Designing a nanobody against an ASCH domain-containing protein

An alanine on one of the target's helices marks the center of this binding site. Its side chain is only a methyl group, so a binder can come close to the backbone around it. The target is an ASCH domain-containing protein from the Terrabacteria group, possibly one domain of a longer chain, and the binder is a nanobody. None of these designs has been made or tested; every structure and binding effect is a prediction.

Target sequence: MAEAVILFKPCHVAPILARAKTQTRRLHVPFRWRVGAVHGCFTDMRRGARPFARVRILRRWSEPLGAISEADARAEGYGSREDYLRAFEEINRKAGAVDLGREVSCYEFELVEEG

Starting nanobody: QVQLVESGGGSVQAGGSLRLSCAASGYTSSIKIMGWFRQAPGKEREGVAALFIKVGITYYADSVKGRFTVSLDNAKNTVYLQMNSLKPEDTALYYCAALDRYVVDPFRPSNYDYWGQGTQVTVSA

Residues are numbered sequentially along each chain, without an antibody numbering scheme. At the start, the binder's CDR2 loop gathers around that alanine, target Ala14, while CDR3 extends toward target Ala20, Gly77 and Tyr78. Each design is built on the best one so far, the incumbent, and compared with it.

1. With phenylalanine in place of the binder's Tyr59, in CDR2, predicted binding strength is lower than for the incumbent. The tyrosine packs against target Pro10, Cys11 and Ala14 and hydrogen-bonds to the backbone of Pro10 and Ala14. The variant cannot be placed reliably, but since it lacks only the hydroxyl, those hydrogen bonds probably matter. Tyr59 stays.

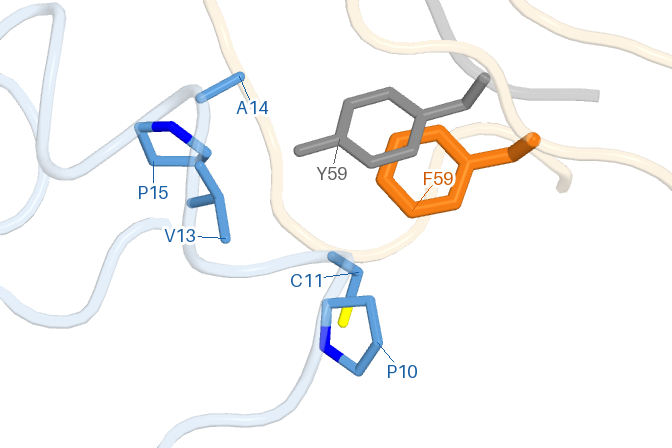
Phenylalanine in place of Tyr59 beside target Pro10, Cys11 and Ala14, with the old side chain gray, the new one orange and the target's residues blue. Throughout, dashed lines are the polar contacts of just the one model drawn; some don't hold up in repeat predictions, and the text doesn't count them.

2. Our model estimates that leucine in place of Phe52 in CDR2, together with threonine in place of Tyr102 in CDR3, diminishes binding. In the incumbent, Phe52 covers target Ala14 and Pro15, and Tyr102 rests on target Ala18 and Ala20. Both replacements offer less surface to these nonpolar residues. The new complex is too uncertain to read, so neither mutation can be blamed alone, and both are dropped.

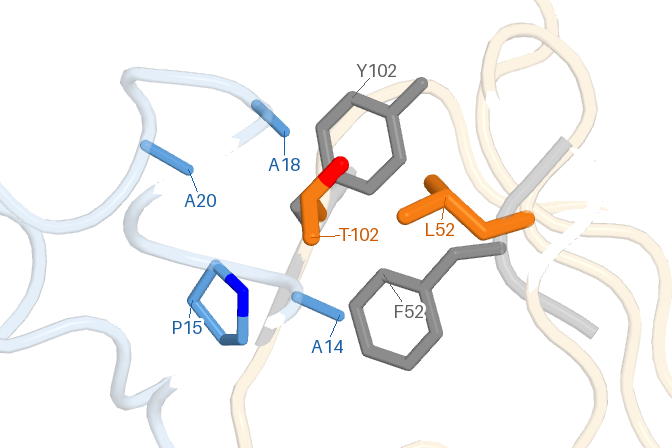
Leucine in place of Phe52 and threonine in place of Tyr102, with target Ala14, Pro15, Ala18 and Ala20.

3. With asparagine in place of Tyr59, the modelled complex seems more loosely bound. No dependable binding geometry emerges. Asparagine can form hydrogen bonds, but it is probably too short to reach the target backbone at Pro10 and Ala14, and it has no ring for packing. The incumbent stands.

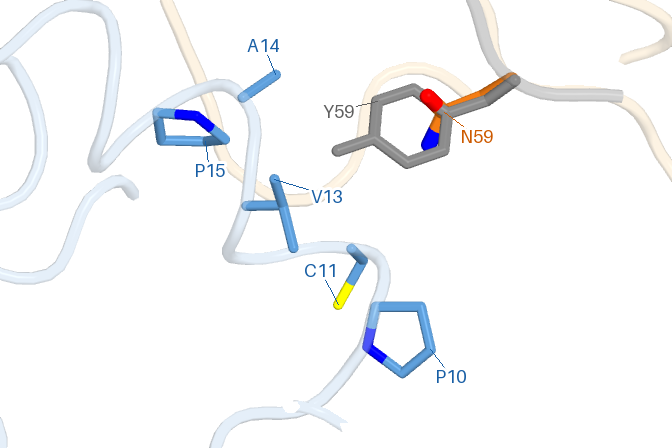
Asparagine in place of Tyr59, near target Pro10, Cys11 and Ala14.

4. Put simply, phenylalanine in place of Ile57, in CDR2, is predicted to make this binder stick less tightly. The isoleucine leans on target Ala14, as do its neighbors Phe52 and Tyr59. Another ring may crowd that small surface, although the variant's position is too doubtful to show a clash. Ile57 is kept.

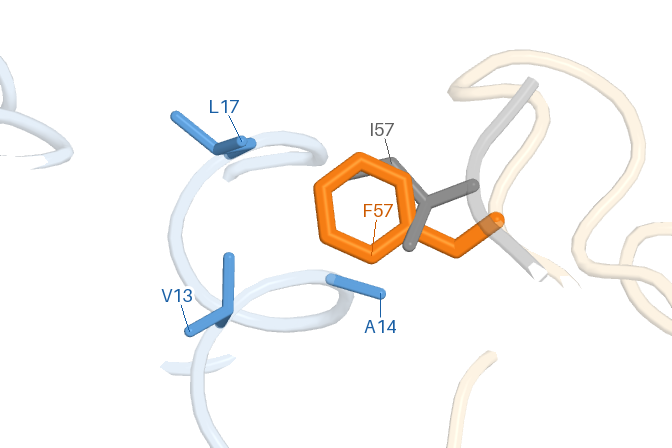
Phenylalanine in place of Ile57, near target Val13, Ala14 and Leu17.

5. Computed binding strength with isoleucine in place of Phe52 falls below the incumbent's. The model finds no convincing arrangement for this design. Isoleucine is hydrophobic too, so the loss suggests that target Ala14 and Pro15 favor a flat aromatic face, a common partner for proline. Phe52 remains.

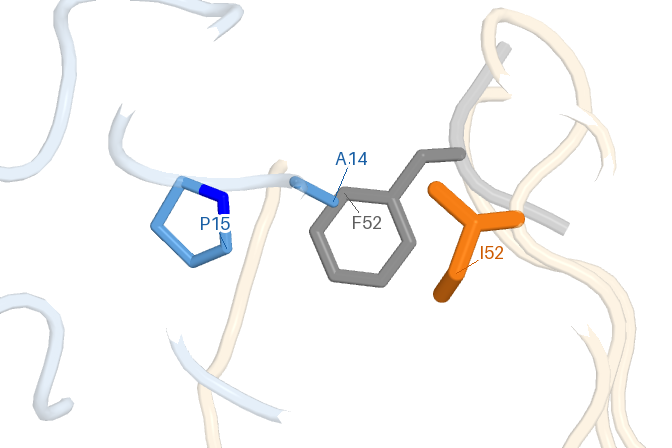
Isoleucine in place of Phe52, with target Ala14 and Pro15.

6. Our model estimates that arginine in place of Tyr102 weakens binding. The tyrosine lies on target Ala18 and Ala20, whereas the arginine's contacts cannot be established. Those alanines offer nothing to balance a positive charge, which is a plausible reason for the loss. The mutation is discarded.

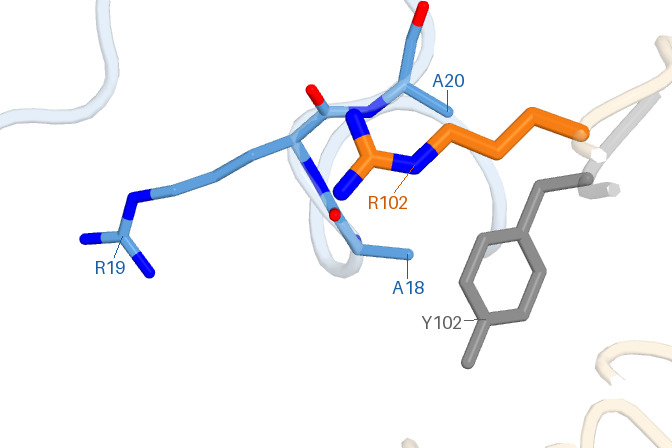
Arginine in place of Tyr102, laid onto the earlier design's pose, near target Ala18, Arg19 and Ala20.

7. With tryptophan in place of Tyr59, the complex is expected to be more loosely bound. The model again leaves the binder's placement unresolved. Tryptophan offers a larger ring system and a hydrogen-bond donor, but presumably cannot present that donor to the target backbone where tyrosine presents its hydroxyl. Tyr59 stays.

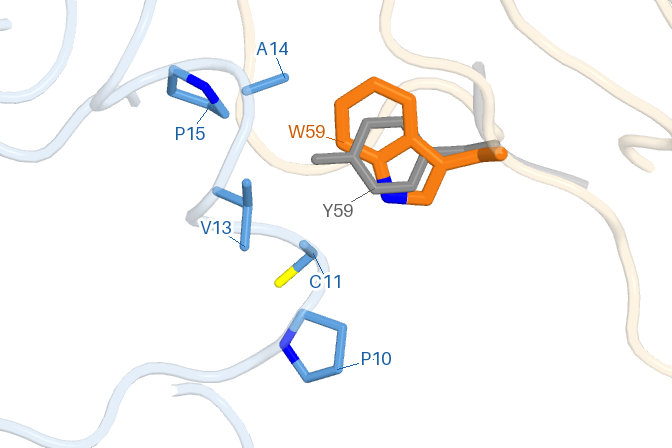
Tryptophan in place of Tyr59, beside target Pro10, Cys11 and Ala14.

8. Glutamine in place of Val103 and asparagine in place of Val104, both in CDR3, are together predicted to make the binder stick more tightly. Val103 only grazes target Pro15 and Gly77, whereas Gln103 packs against target Tyr78. Asn104 gives up the valine's packing on target Cys11 and Pro15 but keeps His12, Gly77 and Tyr78, along with the backbone-to-backbone hydrogen bond to Gly77. Its amide adds hydrogen bonds to the backbone of target Glu76 and Gly77. Elsewhere, binder Arg101 is no longer close to the like-charged target Arg74. Any of these changes could help, so the credit belongs to the pair. This design becomes the incumbent.

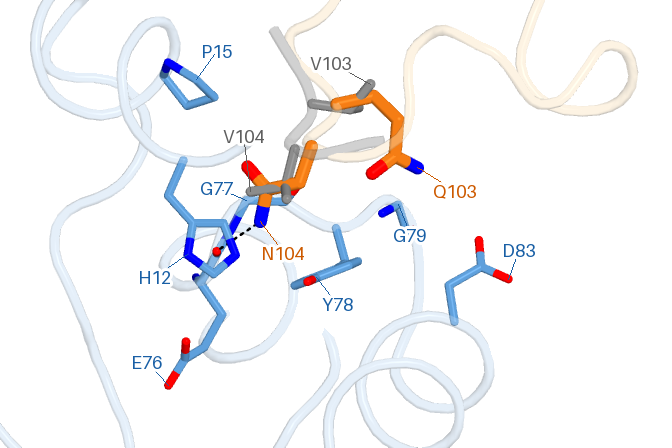
Glutamine in place of Val103 and asparagine in place of Val104, with target His12, Glu76, Gly77 and Tyr78.

9. With tyrosine in place of Phe52 and isoleucine in place of Asn104, predicted binding strength is far lower than for the incumbent. The first mutation adds a hydroxyl to the ring over target Ala14 and Pro15. The second removes the amide that bonds to target Glu76 and Gly77. The resulting structure is unreliable, and this design alone cannot separate the two effects. Neither mutation is kept.

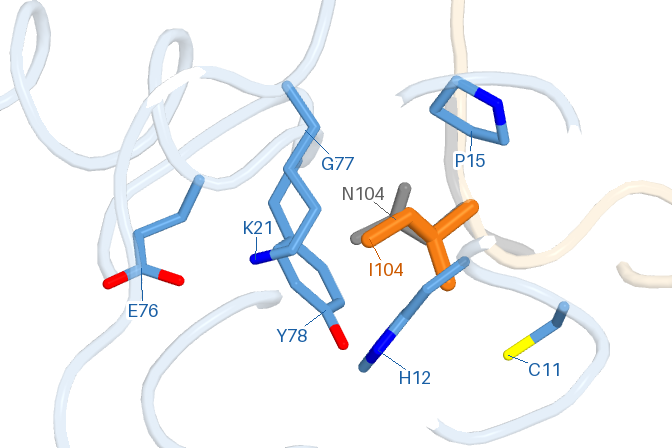
Isoleucine in place of Asn104, near target His12, Glu76, Gly77 and Tyr78.

10. Our model estimates that threonine in place of Val55, in CDR2, greatly diminishes binding. In the incumbent, the valine nestles against target Ala14, Leu17 and Ala18. Threonine has nearly the same shape but exchanges a methyl for a hydroxyl. The variant has no trustworthy placement, though the cost of holding a polar group against a nonpolar patch is a likely explanation. Val55 remains.

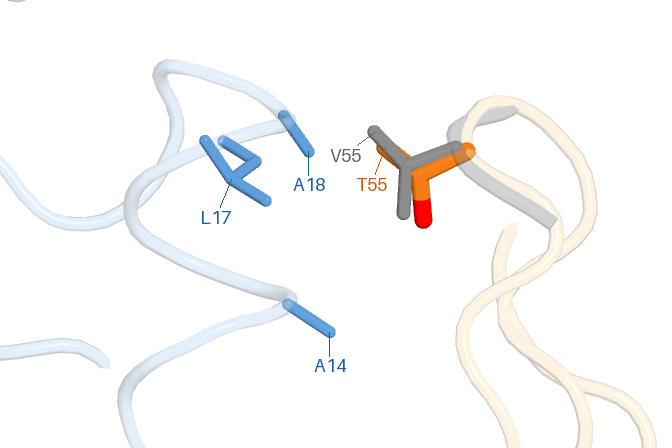
Threonine in place of Val55, laid onto the earlier design's pose, with target Ala14, Leu17 and Ala18.

11. With isoleucine in place of Tyr102, the modelled complex seems much more tightly bound. Isoleucine retains the packing on target Ala18 and Ala20 and also reaches target Pro15. A compact, wholly nonpolar side chain appears to fit here better than a ring. That reading agrees with the earlier results for charged arginine and polar threonine, although threonine was never tried alone. Ile102 is carried forward in the new incumbent.

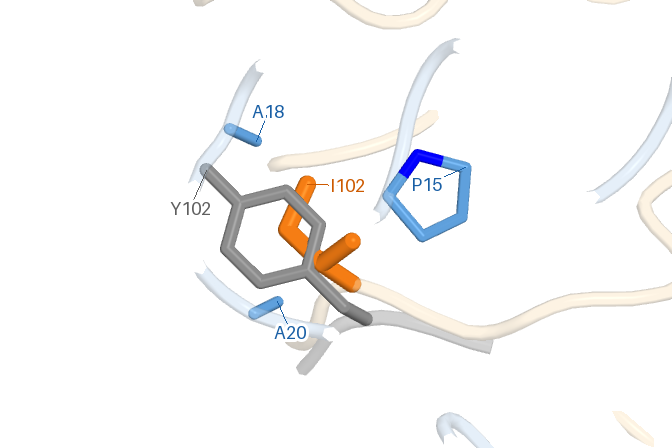
Isoleucine in place of Tyr102, with target Pro15, Ala18 and Ala20.

12. Put simply, arginine in place of Asn104 is predicted to make this binder stick far less tightly. Arginine keeps the backbone-to-backbone bond with target Gly77 and a hydrogen bond to Tyr78, and it packs on Cys11, His12 and Tyr78. However, the side-chain bonds to the backbone of target Glu76 and Gly77 disappear. The long side chain probably cannot put its donors where the short amide does. Asn104 stays.

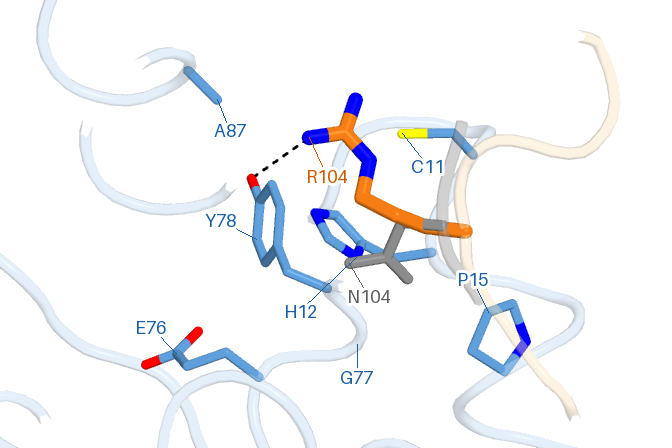
Arginine in place of Asn104, with target Cys11, His12, Glu76, Gly77 and Tyr78.

13. Computed binding strength with aspartate in place of Arg108, in CDR3, is lower than for the incumbent. There, the arginine forms a salt bridge with target Asp83 while lying near the like-charged target Arg86. Reversing the charge might be expected to attract Arg86, but the short aspartate makes no lasting contact with the target. It seems to lose one partner without gaining another, and Arg108 is retained.

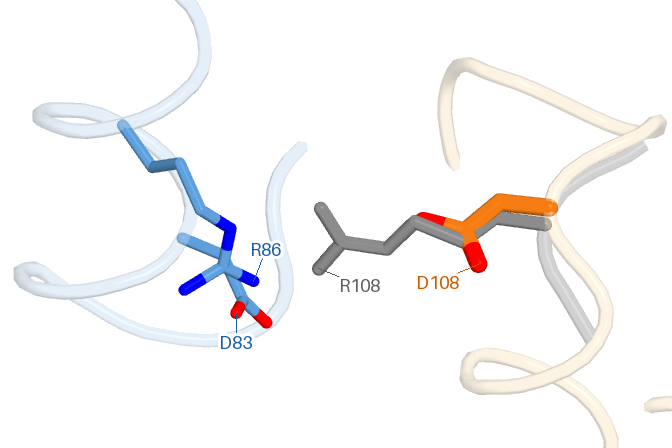
Aspartate in place of Arg108, with target Asp83 and Arg86.

14. Our model estimates that histidine in place of Tyr59 sharply diminishes binding. The smaller ring only brushes target Pro10 and Cys11, losing the packing on Ala14 and the hydrogen bonds to the backbone. Binder Asn104 also loses its side-chain bond to target Gly77, which suggests that a poor fit in CDR2 can disturb CDR3. The incumbent stands.

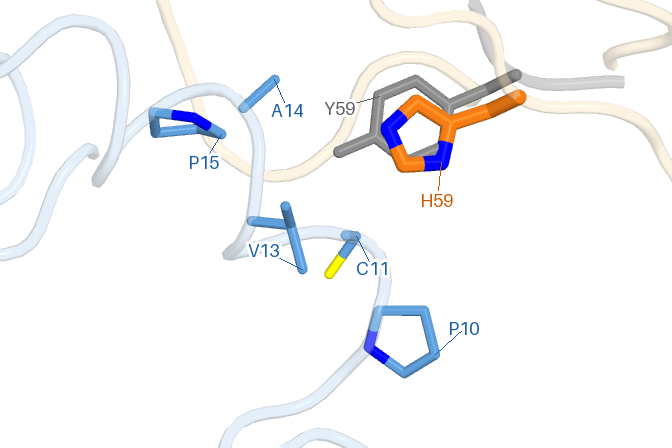
Histidine in place of Tyr59, near target Pro10, Cys11 and Ala14.

15. With glutamate in place of Asp105, in CDR3, the predicted complex seems more tightly bound. The aspartate makes only glancing contact with target Cys11, Tyr78 and Ala87. Glutamate, longer by one methylene, packs on Tyr78 and forms a salt bridge with target Arg86. It also comes near the like-charged target Glu90, but the benefit of the extra reach apparently outweighs that repulsion. This design becomes the incumbent.

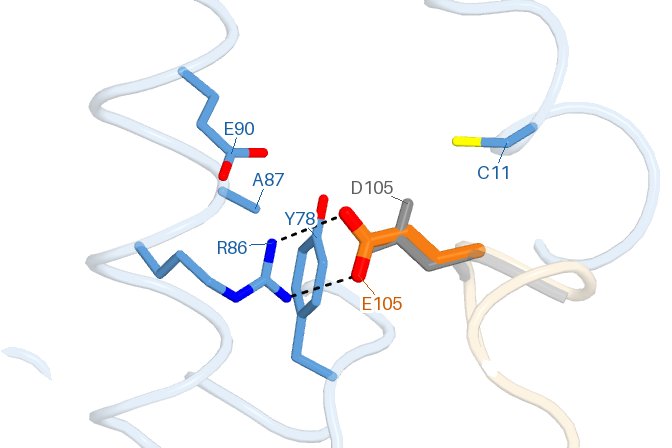
Glutamate in place of Asp105, with target Tyr78, Arg86 and Glu90.

16. Tyrosine in place of Phe52, this time alone, is predicted to leave the binder sticking about as tightly as before. Both rings pack on target Ala14 and Pro15, and the hydroxyl adds no new contact. This points to isoleucine at position 104 as the likelier cause of the loss in design 9, although the incumbent has changed since then. With nothing gained, Phe52 stays.

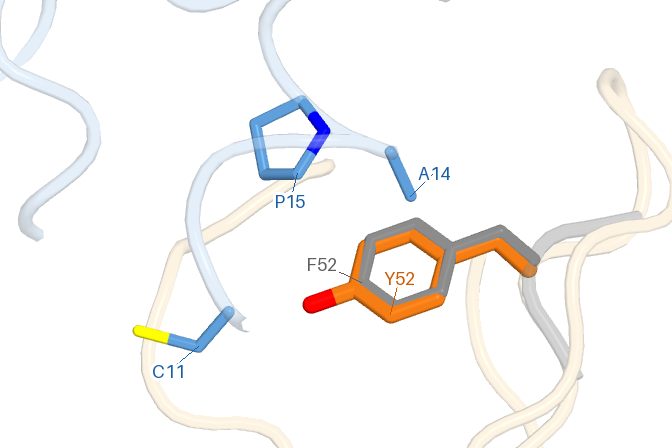
Tyrosine in place of Phe52, with target Cys11, Ala14 and Pro15.

17. Predicted binding strength with valine in place of Tyr59 is lower than for the incumbent. Valine holds no stable contact with the target, so both the packing on Pro10, Cys11 and Ala14 and the hydrogen bonds are gone. Taken with the other replacements here, this suggests that the position needs tyrosine's ring and hydroxyl together. Tyr59 is kept.

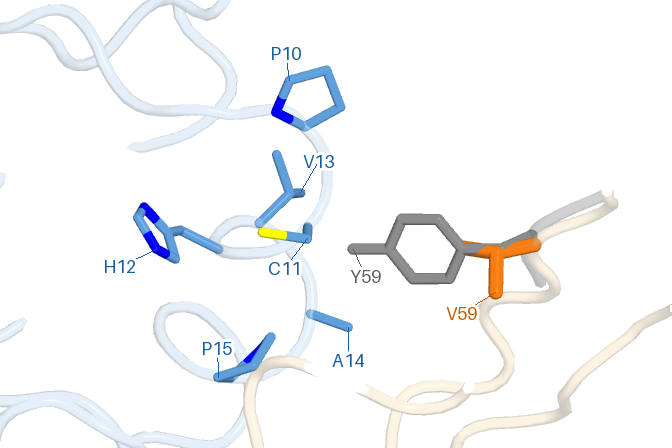
Valine in place of Tyr59, near target Pro10, Cys11 and Ala14.

18. Our model estimates that tryptophan in place of Asn104 greatly reduces binding. The large ring packs on target Cys11, His12, Tyr78, Ala87 and Ile91. It hydrogen-bonds to Tyr78, and the backbone-to-backbone bond with Gly77 survives. Meanwhile, binder Glu105 trades the nearby negative charge of target Glu90 for that of Asp83. As with arginine, the side-chain bonds to the backbone of target Glu76 and Gly77 are lost, and broader packing does not seem to make up for them. Asn104 remains.

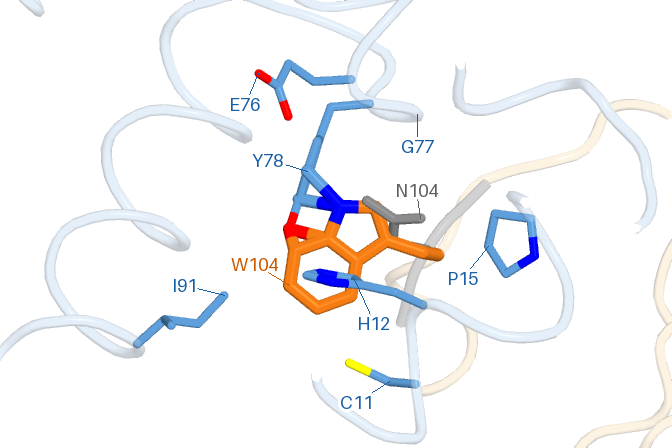
Tryptophan in place of Asn104, with target Cys11, His12, Glu76, Gly77, Tyr78 and Ile91.

The best design overall is design 15, which carries Ile102, Gln103, Asn104 and Glu105, all in CDR3. It is predicted to bind far more strongly than the starting nanobody, and its interface is modelled with confidence.

Final nanobody: QVQLVESGGGSVQAGGSLRLSCAASGYTSSIKIMGWFRQAPGKEREGVAALFIKVGITYYADSVKGRFTVSLDNAKNTVYLQMNSLKPEDTALYYCAALDRIQNEPFRPSNYDYWGQGTQVTVSA

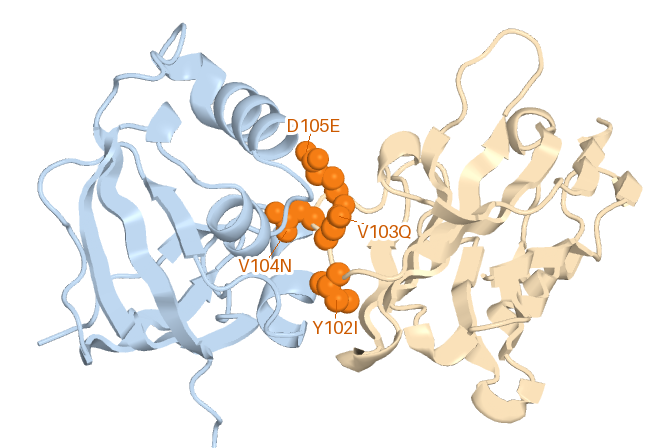
The whole final complex, with the target pale blue, the binder pale orange and the side chains that differ from the start shown as orange spheres.

What does this target want from a binder? Along the target helix from Pro10 to Ala18, and at neighboring Ala20, the predictions favor closely fitted, mostly nonpolar side chains: an aromatic ring at binder position 52, valine at 55, and isoleucine at 57 and 102. They also favor short-range polar bonds to the target's backbone, from the hydroxyl of Tyr59 to Pro10 and Ala14, and from the amide of Asn104 to Glu76 and Gly77. The support for Gln103 comes only from its pairing with Asn104.

On the charged side of the site, the predictions favor glutamate at binder position 105, long enough to reach target Arg86. They prefer arginine to aspartate at 108, although its salt bridge to target Asp83 is absent from the final model, where it packs against Arg86. They argue against replacing Tyr59, removing the ring at 52, adding a ring at 57, placing a polar group at 55 or a positive charge at 102, and exchanging the small amide at 104 for a bulky side chain.